Side-chain swaps in a minibinder against the urease accessory protein UreE

The target was UreE from Synechococcales, possibly a single domain of it, a member of a protein family that helps deliver nickel to urease. The site studied combined an N-terminal loop, a neighbouring patch of strands and turns, and several exposed charged side chains. The binder was a helical protein of 85 residues. All structures were computed, and every change in binding reflects a model's assessment of the predicted interface, with nothing measured.

Target sequence: MLLTQGDTPMVLTQQLDGDASATLPRLPLSAAERRVCRGRRYLEDGRAVLLQLPRGQQLIPGCGLADAEGTPQVVVAAAPEPVVVVRASQPLALLQAAYHLGNRHVALEVHPQELRLLADSVLEQMLRQRGLQLDQQEAPFCPEGGAYGSADHHHHA

Starting binder sequence: SLNREIERVVRNVLEEVGIDDEKIIRKIQRVVKNVFATALPSDTSEEILDGILYVSRNTLRSAKIDPKKALKKLKKEFKKVLARR

Predicted complex (target, then binder):
């Protein structure tokens, strides 16, 4: 079934603080994948790695992942995803959209002139019916509160 | 060889769906070869196929190309490649 020879996959057991060297191989992960710190993943160059970090960590774009000896081996990157960019001509409409999406527990990026969410045909239809302007892009997705640290349930700021 | 077969399949699929950028074709060929090269003995054909689709999707998305048509055909063709192994 498998070919004659393959390299042993790198095992990563630690996430290091601070930004890692840009020369390290990139590990592109979606926002959902960054919440899961164990399992097989693939580097940008196609090599497999095995994540065995302690449970409950969130993988942070820009941080290095290290082997058991503490040597940084790869850098976490935010993989491109189907992101919908939401804009409005009136700032109040954008604020109201953020409120309603938050009530539905939709993961959002919140920016001064736009919101971003993962493509979802039902949510997109709802937003268009509210008069919002939508544009779908392939882009990194780094949602508020959930992408940058421990779960931050109601103590944002 | 498997590497030659991988290169042929990737090129044929991408050209069929209208992707003729040589840099993108060669990049996907390389990342798919790496999936096979680092496969574990315990990996199933389905796990290897998932890896192929994953790295191809990321490559196409980074190039701002909608991956849907290419991934559908890559899945079909690499299922055949894996079935012969």
């Amino acid at each position: 079934m498998l070919l004659t020879q393959g390299d042993t996959p790198m095992v990563l057991t630690q996430q290091l603080d601070g930004d890692a060297s840009a020369t390290l191989p990139r590990l592109p992960l979606s926002a959902a994948e960054r919440r899961v710190c164990r399992g097989r993943r693939y580097l940008e160059d196609g090599r497999a790695v095995l994540l065995q970090l302690p449970r409950g960590q969130q993988l942070i774009p820009g941080c290095g992942l290290a082997d058991a000896e503490g040597t940084p081996q790869v850098v976490v990157a935010a993989a491109p995803e189907p992101v919908v960019v939401v804009r409005a001509s009136q700032p109040l409409a954008l604020l109201q959209a953020a409120y309603h999406l938050g009530n539905r527990h939709v993961a959002l990026e919140v920016h001064p002139q736009e919101l971003r969410l993962l493509a979802d045909s039902v949510l997109e239809q709802m937003l268009r019916q509210r008069g919002l302007q939508l544009d779908q892009q392939e882009a990194p997705f780094c949602p508020e509160g959930g992408a940058y640290g421990s779960a931050d349930h109601h103590h944002h700021a | 060889s498997l590497n030659r077969e991988i290169e042929r399949v990737v090129r044929n699929v991408l050209e069929e769906v209208g992707i003729d950028d040589e840099k993108i074709i060669r990049k996907i060929q390389r990342v798919v070869k790496n999936v096979f090269a680092t496969a574990l003995p315990s990996d199933t054909s389905e796990e290897i196929l998932d890896g192929i689709l994953y790295v191809s999707r990321n490559t196409l998305r980074s190039a701002k190309i909608d991956p849907k048509k290419a991934l559908k055909k890559l899945k079909k063709e690499f299922k055949k490649v894996l079935a012969r192994r």

In the starting model, the binder's second helix lay along target residues Asp45 to Ala48, its third helix reached from target Tyr42 and Glu33 to Glu138, and both ends of its chain met target Leu3. Each design was built on, and compared with, the best one so far, called the baseline. All swaps were in the binder.

The first design combined S45W and E47Y in the third helix and gave a large predicted loss. Binder Ser45 had made no consistent contact, and Glu47 had only grazed target Tyr42. With two aromatic rings in their place, the binder could not be positioned reliably, so the contacts offered no explanation.

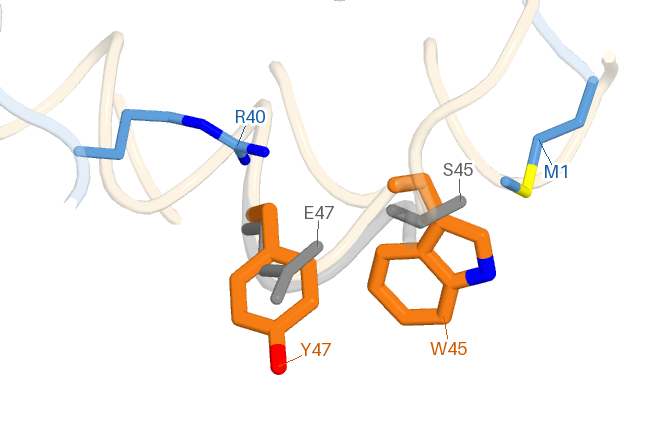
E47Y and S45W near target Met1 and Arg40, overlaid on the earlier pose, with old side chains gray, new ones orange and target residues blue. Dashes in these pictures mark polar contacts in a single prediction; some don't hold up in repeat predictions, and the text doesn't count them.

N58F, further along that helix, was predicted to weaken binding. Binder Asn58 had sat lightly against target Pro28, Ala79 and Pro80. The phenylalanine rested on target Glu44 instead, while binder Tyr54 lost its hydrogen bond and packing with target Glu33. The ring may have disturbed its neighbour, and an acidic side chain was probably a poor partner for it.

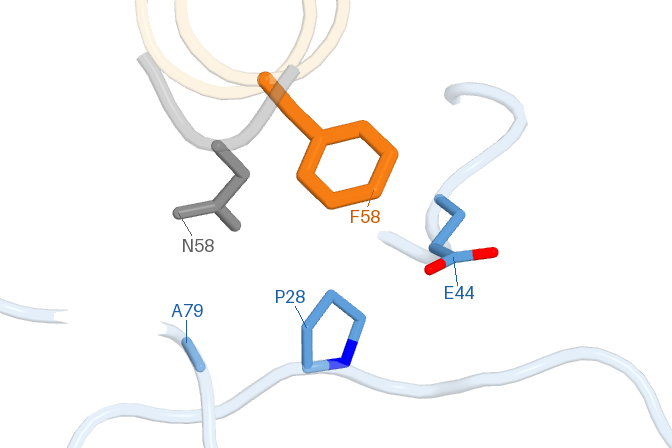
N58F with target Pro28, Glu44 and Ala79.

With L2A, E47R, G51P and N58D together, the modelled interface deteriorated sharply, and no dependable arrangement emerged. Binder Leu2 had packed against target Leu3, whereas the other three positions had made only glancing contacts. Proline within a helix tends to break its backbone hydrogen bonding, making G51P a plausible but unproven cause.

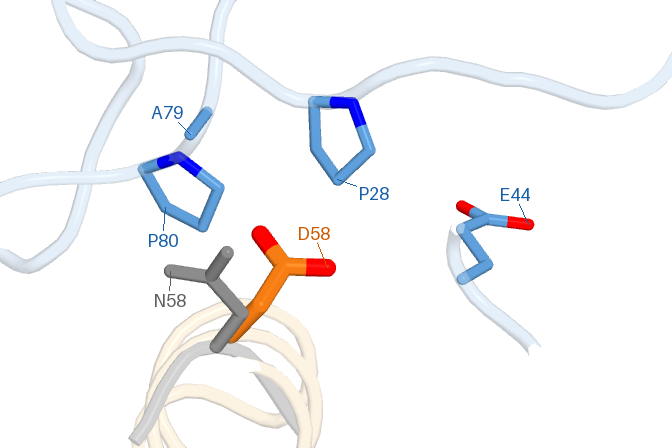
N58D with target Pro28, Glu44, Ala79 and Pro80.

Pairing A37Q with Y54F produced a predicted loss. Binder Gln37, like the alanine, merely brushed target Gln5 to Asp7. Tyr54 had hydrogen-bonded to target Glu33 and the backbone of Pro28. Phenylalanine, lacking the hydroxyl, made neither bond, though it packed against target Pro28 and Tyr42, and binder Asn58 also settled onto Pro28. Added packing apparently did not repay the lost polar contacts, although A37Q may have contributed.

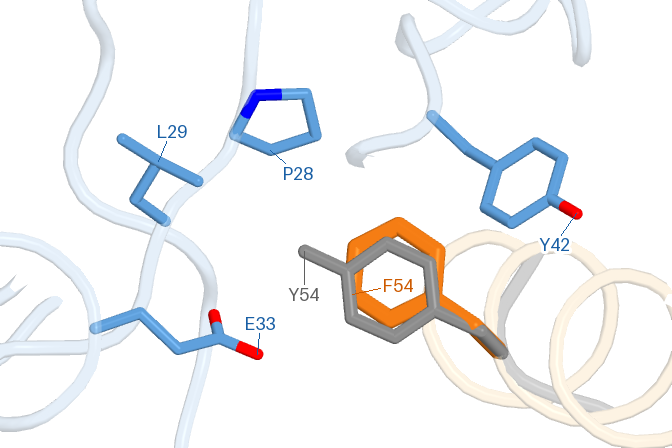
Y54F with target Pro28, Leu29, Glu33 and Tyr42.

D66K, in the loop after the third helix, left predicted binding essentially unchanged. Neither aspartate nor lysine engaged the target consistently, so the reversed charge had no evident partner. The swap was not kept.

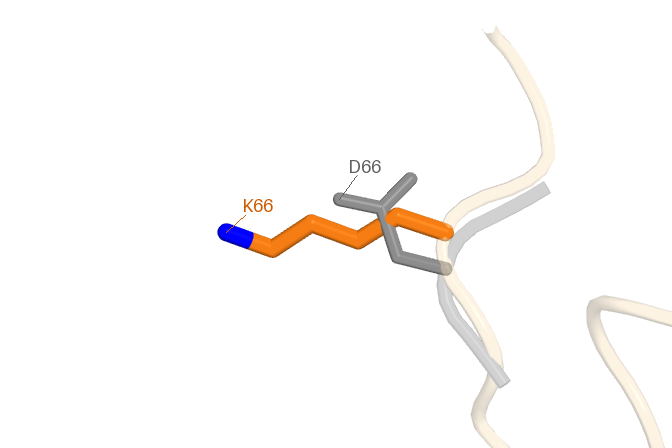
D66K, with no target residue near enough to be drawn.

The design carrying T38S and K64G also made little difference to the modelled interface. Binder Thr38 had packed against target Arg47 and hydrogen-bonded to the Ala48 backbone, where serine made only faint contact. Gly64 gave up the lysine's hydrogen bond to the backbone of target Glu138, and binder Asn34 slipped off target Arg47. These contacts seemed dispensable in this setting, but the starting sequence remained the baseline.

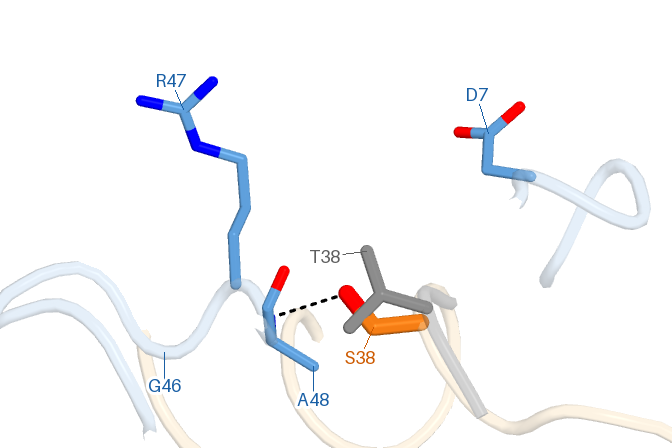
T38S with target Asp7, Gly46, Arg47 and Ala48.

Y54K, in the third helix, brought a predicted gain and became the baseline. The tyrosine's hydrogen bonds and packing disappeared, and the lysine only skirted target Glu33 and Tyr42, so direct contacts did not account for the result. A flexible positive side chain may have suited the nearby acid, and in models of later baselines Lys54 did form a salt bridge with Glu33.

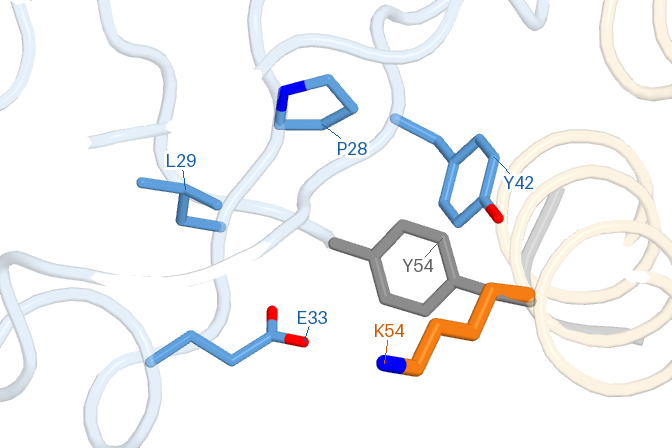
Y54K with target Pro28, Leu29, Glu33 and Tyr42.

When E15L, V31A, N34G and S45N were introduced together, the modelled interface improved, and all four were carried forward. Binder positions 15 and 45 had no stable target contact before or after. In the second helix, Val31 had rested on target Asp45, while Asn34 had hydrogen-bonded to its backbone and packed along Asp45 to Arg47. Alanine and glycine touched this turn only lightly, but binder Leu2, Phe36 and Arg85 regained their packing against target Leu3. Smaller side chains may have let the helix seat better, though no single swap could be credited.

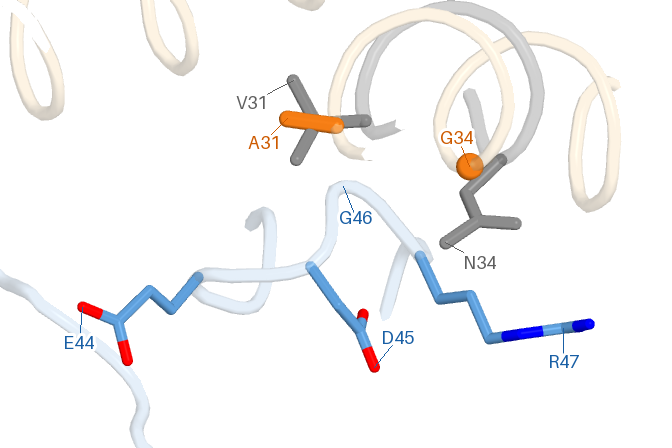
N34G and V31A with target Glu44, Asp45, Gly46 and Arg47.

A design with R30E, F36Y, E47K and G51W was predicted to weaken binding severely, and its placement was uncertain. Binder Arg30 had been near target Asp45, Phe36 against target Leu3, and Glu47 and Gly51 at the edge of target Tyr42. An acid facing an acid, a hydroxyl in a nonpolar contact, or tryptophan where glycine had fitted could each have been responsible.

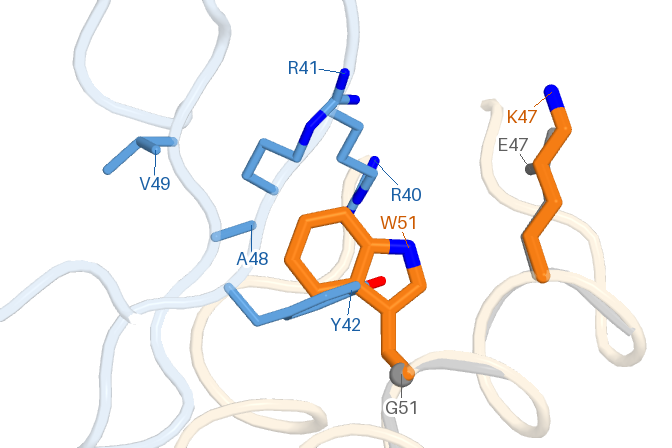
G51W and E47K overlaid on the earlier pose, with target Arg40, Arg41, Tyr42, Ala48 and Val49.

R57M together with D66K was predicted to strengthen binding, and the pair entered the baseline. Neither arginine nor methionine at binder position 57, in the third helix, contacted the target consistently. Unlike the aspartate, Lys66 came just within reach of target Gln136 and Glu138, where positive charge might have helped. D66K alone had been neutral, but on a different baseline, so the source of the gain remained unresolved.

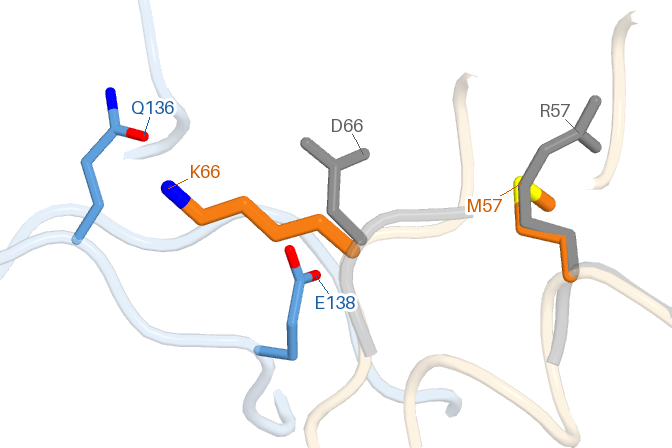
D66K and R57M with target Gln136 and Glu138.

A large predicted loss followed A37T, P41W, K54H and R61D, with no trustworthy pose. In the baseline, binder Ala37 shared a backbone hydrogen bond with target Asp7, and Pro41 had no lasting contact. Lys54 formed a salt bridge with target Glu33, and Arg61 formed another with Glu138 while lying across target Pro80 and Pro82. A mostly neutral histidine and a negative aspartate would be poor replacements opposite these acids, although the other swaps could also have mattered.

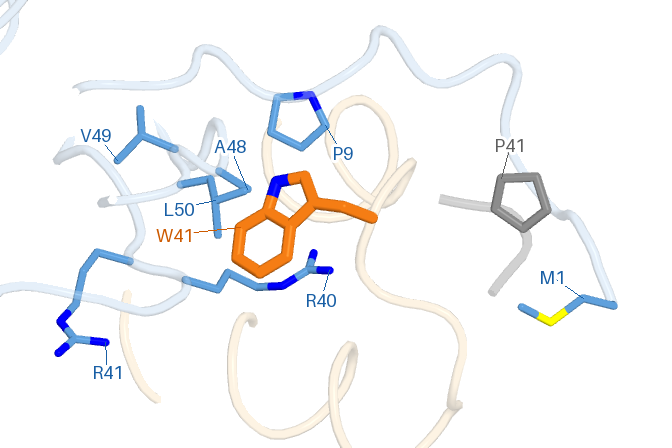
P41W overlaid on the earlier pose, with target residues including Met1, Pro9, Arg40 and Arg41.

Under D43L and R85I, the modelled interface deteriorated greatly. Binder Asp43, in the loop after the second helix, had formed a salt bridge with target Arg40; leucine packed against the arginine but could not pair with its charge. At the binder's C-terminus, Arg85 had lain against target Met1 and Leu3, and the shorter isoleucine lost touch with both. Either change might have driven the result.

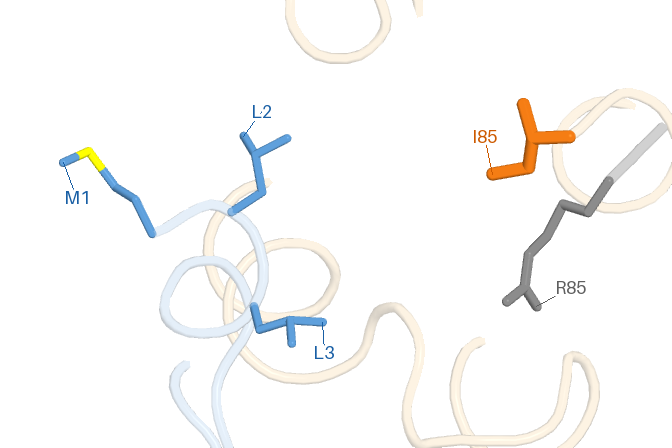
R85I with target Met1, Leu2 and Leu3.

The swaps L2M, A37N, S42W and K54Q likewise gave a large predicted loss. Binder Met2 did not keep the leucine's packing on target Leu3, and Asn37 lost the backbone bond to target Asp7, only grazing Thr4 to Gly6. Position 42 stayed out of steady contact. Gln54 reduced the salt bridge with target Glu33 to a hydrogen bond, and binder Lys27 ceased to pack against target Glu44. The cost may have been spread across these sites.

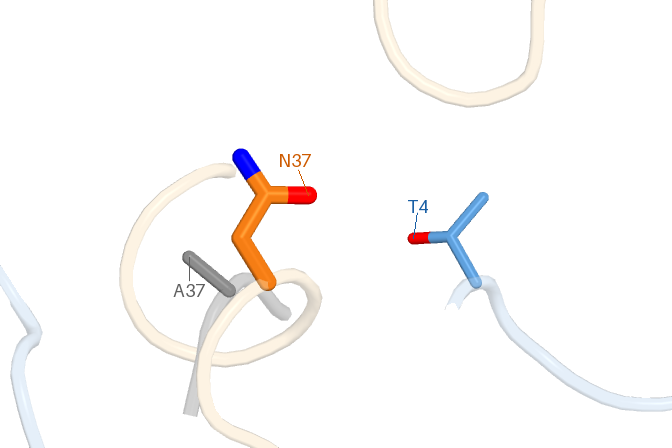
A37N with target Thr4.

V55T alone was predicted to weaken binding greatly. Both side chains packed from the binder's third helix onto target Tyr42, so the contacts showed no cause. Threonine resembles valine in shape but has a hydroxyl in place of one methyl group. The likely inference was that this spot against the aromatic ring needed a nonpolar surface, since burying an unpaired hydroxyl is costly.

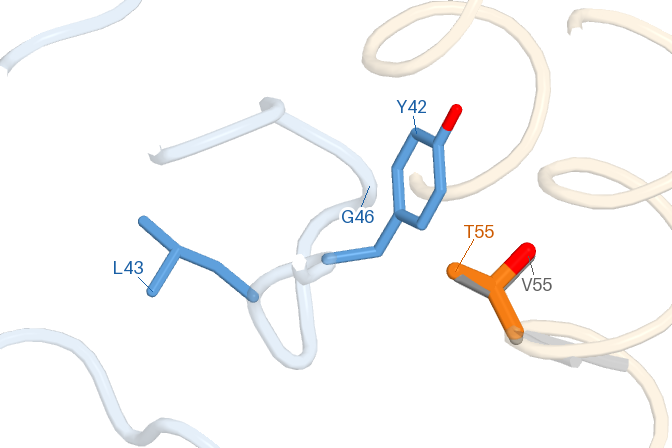
V55T with target Tyr42, Leu43 and Gly46.

Combining A37H, L40F, G51W and K54N made the modelled interface deteriorate steeply and left the binder's position undetermined. The residues replaced had bonded to the backbone of target Asp7, packed on Pro9, skirted Tyr42 and paired with Glu33, respectively. Three larger side chains may have crowded the surface, while asparagine removed the charge facing Glu33.

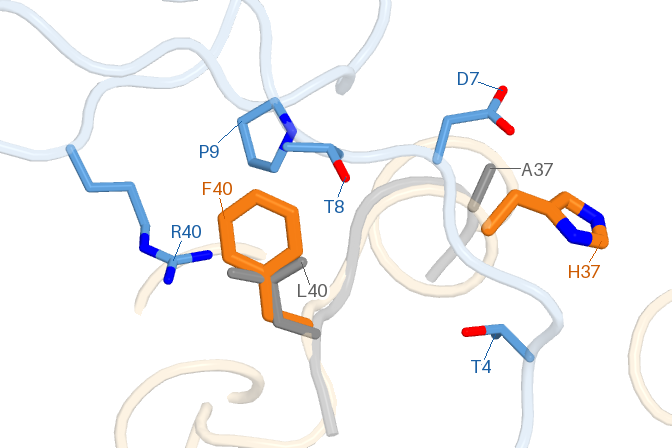
L40F and A37H overlaid on the earlier pose, with target Thr4, Asp7, Thr8, Pro9 and Arg40.

For K27E, R30Y, F36A and R85F, the result was a large predicted loss without a credible pose. Binder Lys27 had formed a salt bridge with target Glu44, and Arg30 had bordered Asp45. Binder Phe36 and Arg85 had both covered target Leu3, with Phe36 also making a backbone hydrogen bond to Thr4. Charge repulsion at Glu44 and the missing ring at Leu3 were reasonable suspects, but neither was tested alone.

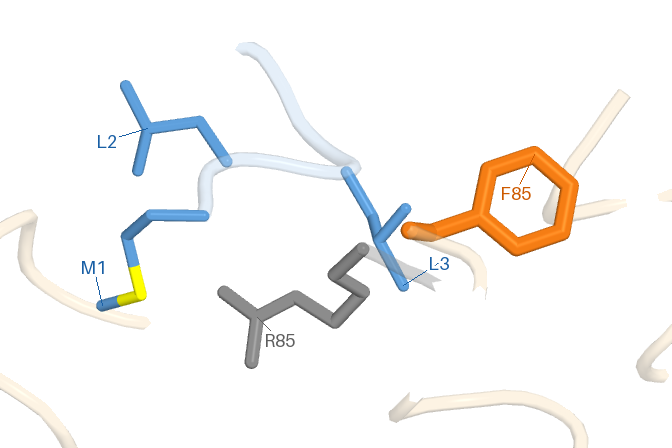
R85F overlaid on the earlier pose, with target Met1, Leu2 and Leu3.

A31S, A37T, G51V and S62L together were predicted to weaken binding. Binder Thr37 kept the backbone bond to target Asp7. The other three turned faint contacts into firmer ones: Ser31 hydrogen-bonded to the backbone of target Glu44, Val51 packed on Tyr42, and Leu62 on Pro80. However, binder Val35 and Val55 came off target Tyr42, and Leu40 off Pro9. The added bulk, perhaps at position 51, seemed to have displaced more useful packing than it supplied.

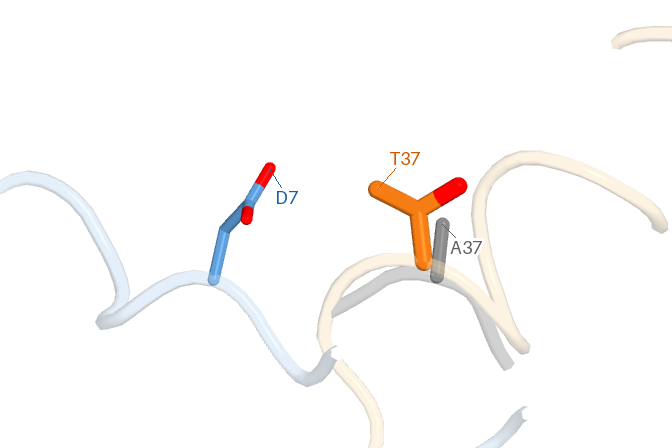
A37T with target Asp7.

The best design overall therefore carried Y54K, E15L, V31A, N34G, S45N, R57M and D66K. It represented a large predicted gain over the start, and its interface was modelled with confidence.

Final binder sequence: SLNREIERVVRNVLLEVGIDDEKIIRKIQRAVKGVFATALPSDTNEEILDGILKVSMNTLRSAKIKPKKALKKLKKEFKKVLARR

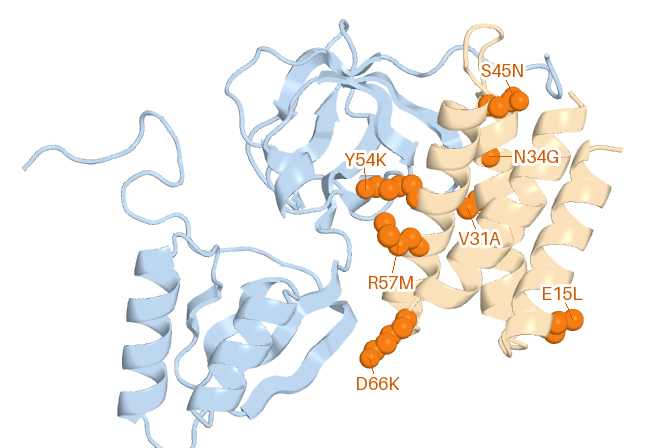
The whole final complex, with the target pale blue, the binder pale orange and side chains that differ from the start as orange spheres.

Taken together, the predictions favored nonpolar packing surrounded by complementary charges. Target Tyr42 was covered by binder Val35 and Val55, and even a hydroxyl at position 55 was strongly disfavored. Binder Leu2, Phe36 and the long Arg85 side chain covered target Leu3, while Leu40 met Pro9. Binder Lys27, Lys54 and Arg61 faced target Glu44, Glu33 and Glu138, and Asp43 faced Arg40. Of these charges, only the lysine at 54 was supported by a single swap. Backbone hydrogen bonds from binder residues 35 to 37 also tied the second helix to the target.

The predictions further favored small residues at binder positions 31, 34, 37 and 51, although that evidence came from combined swaps. They argued against an aromatic ring at 58, against removing or reversing the paired charges, and against adding bulk that lifted the two valines off target Tyr42.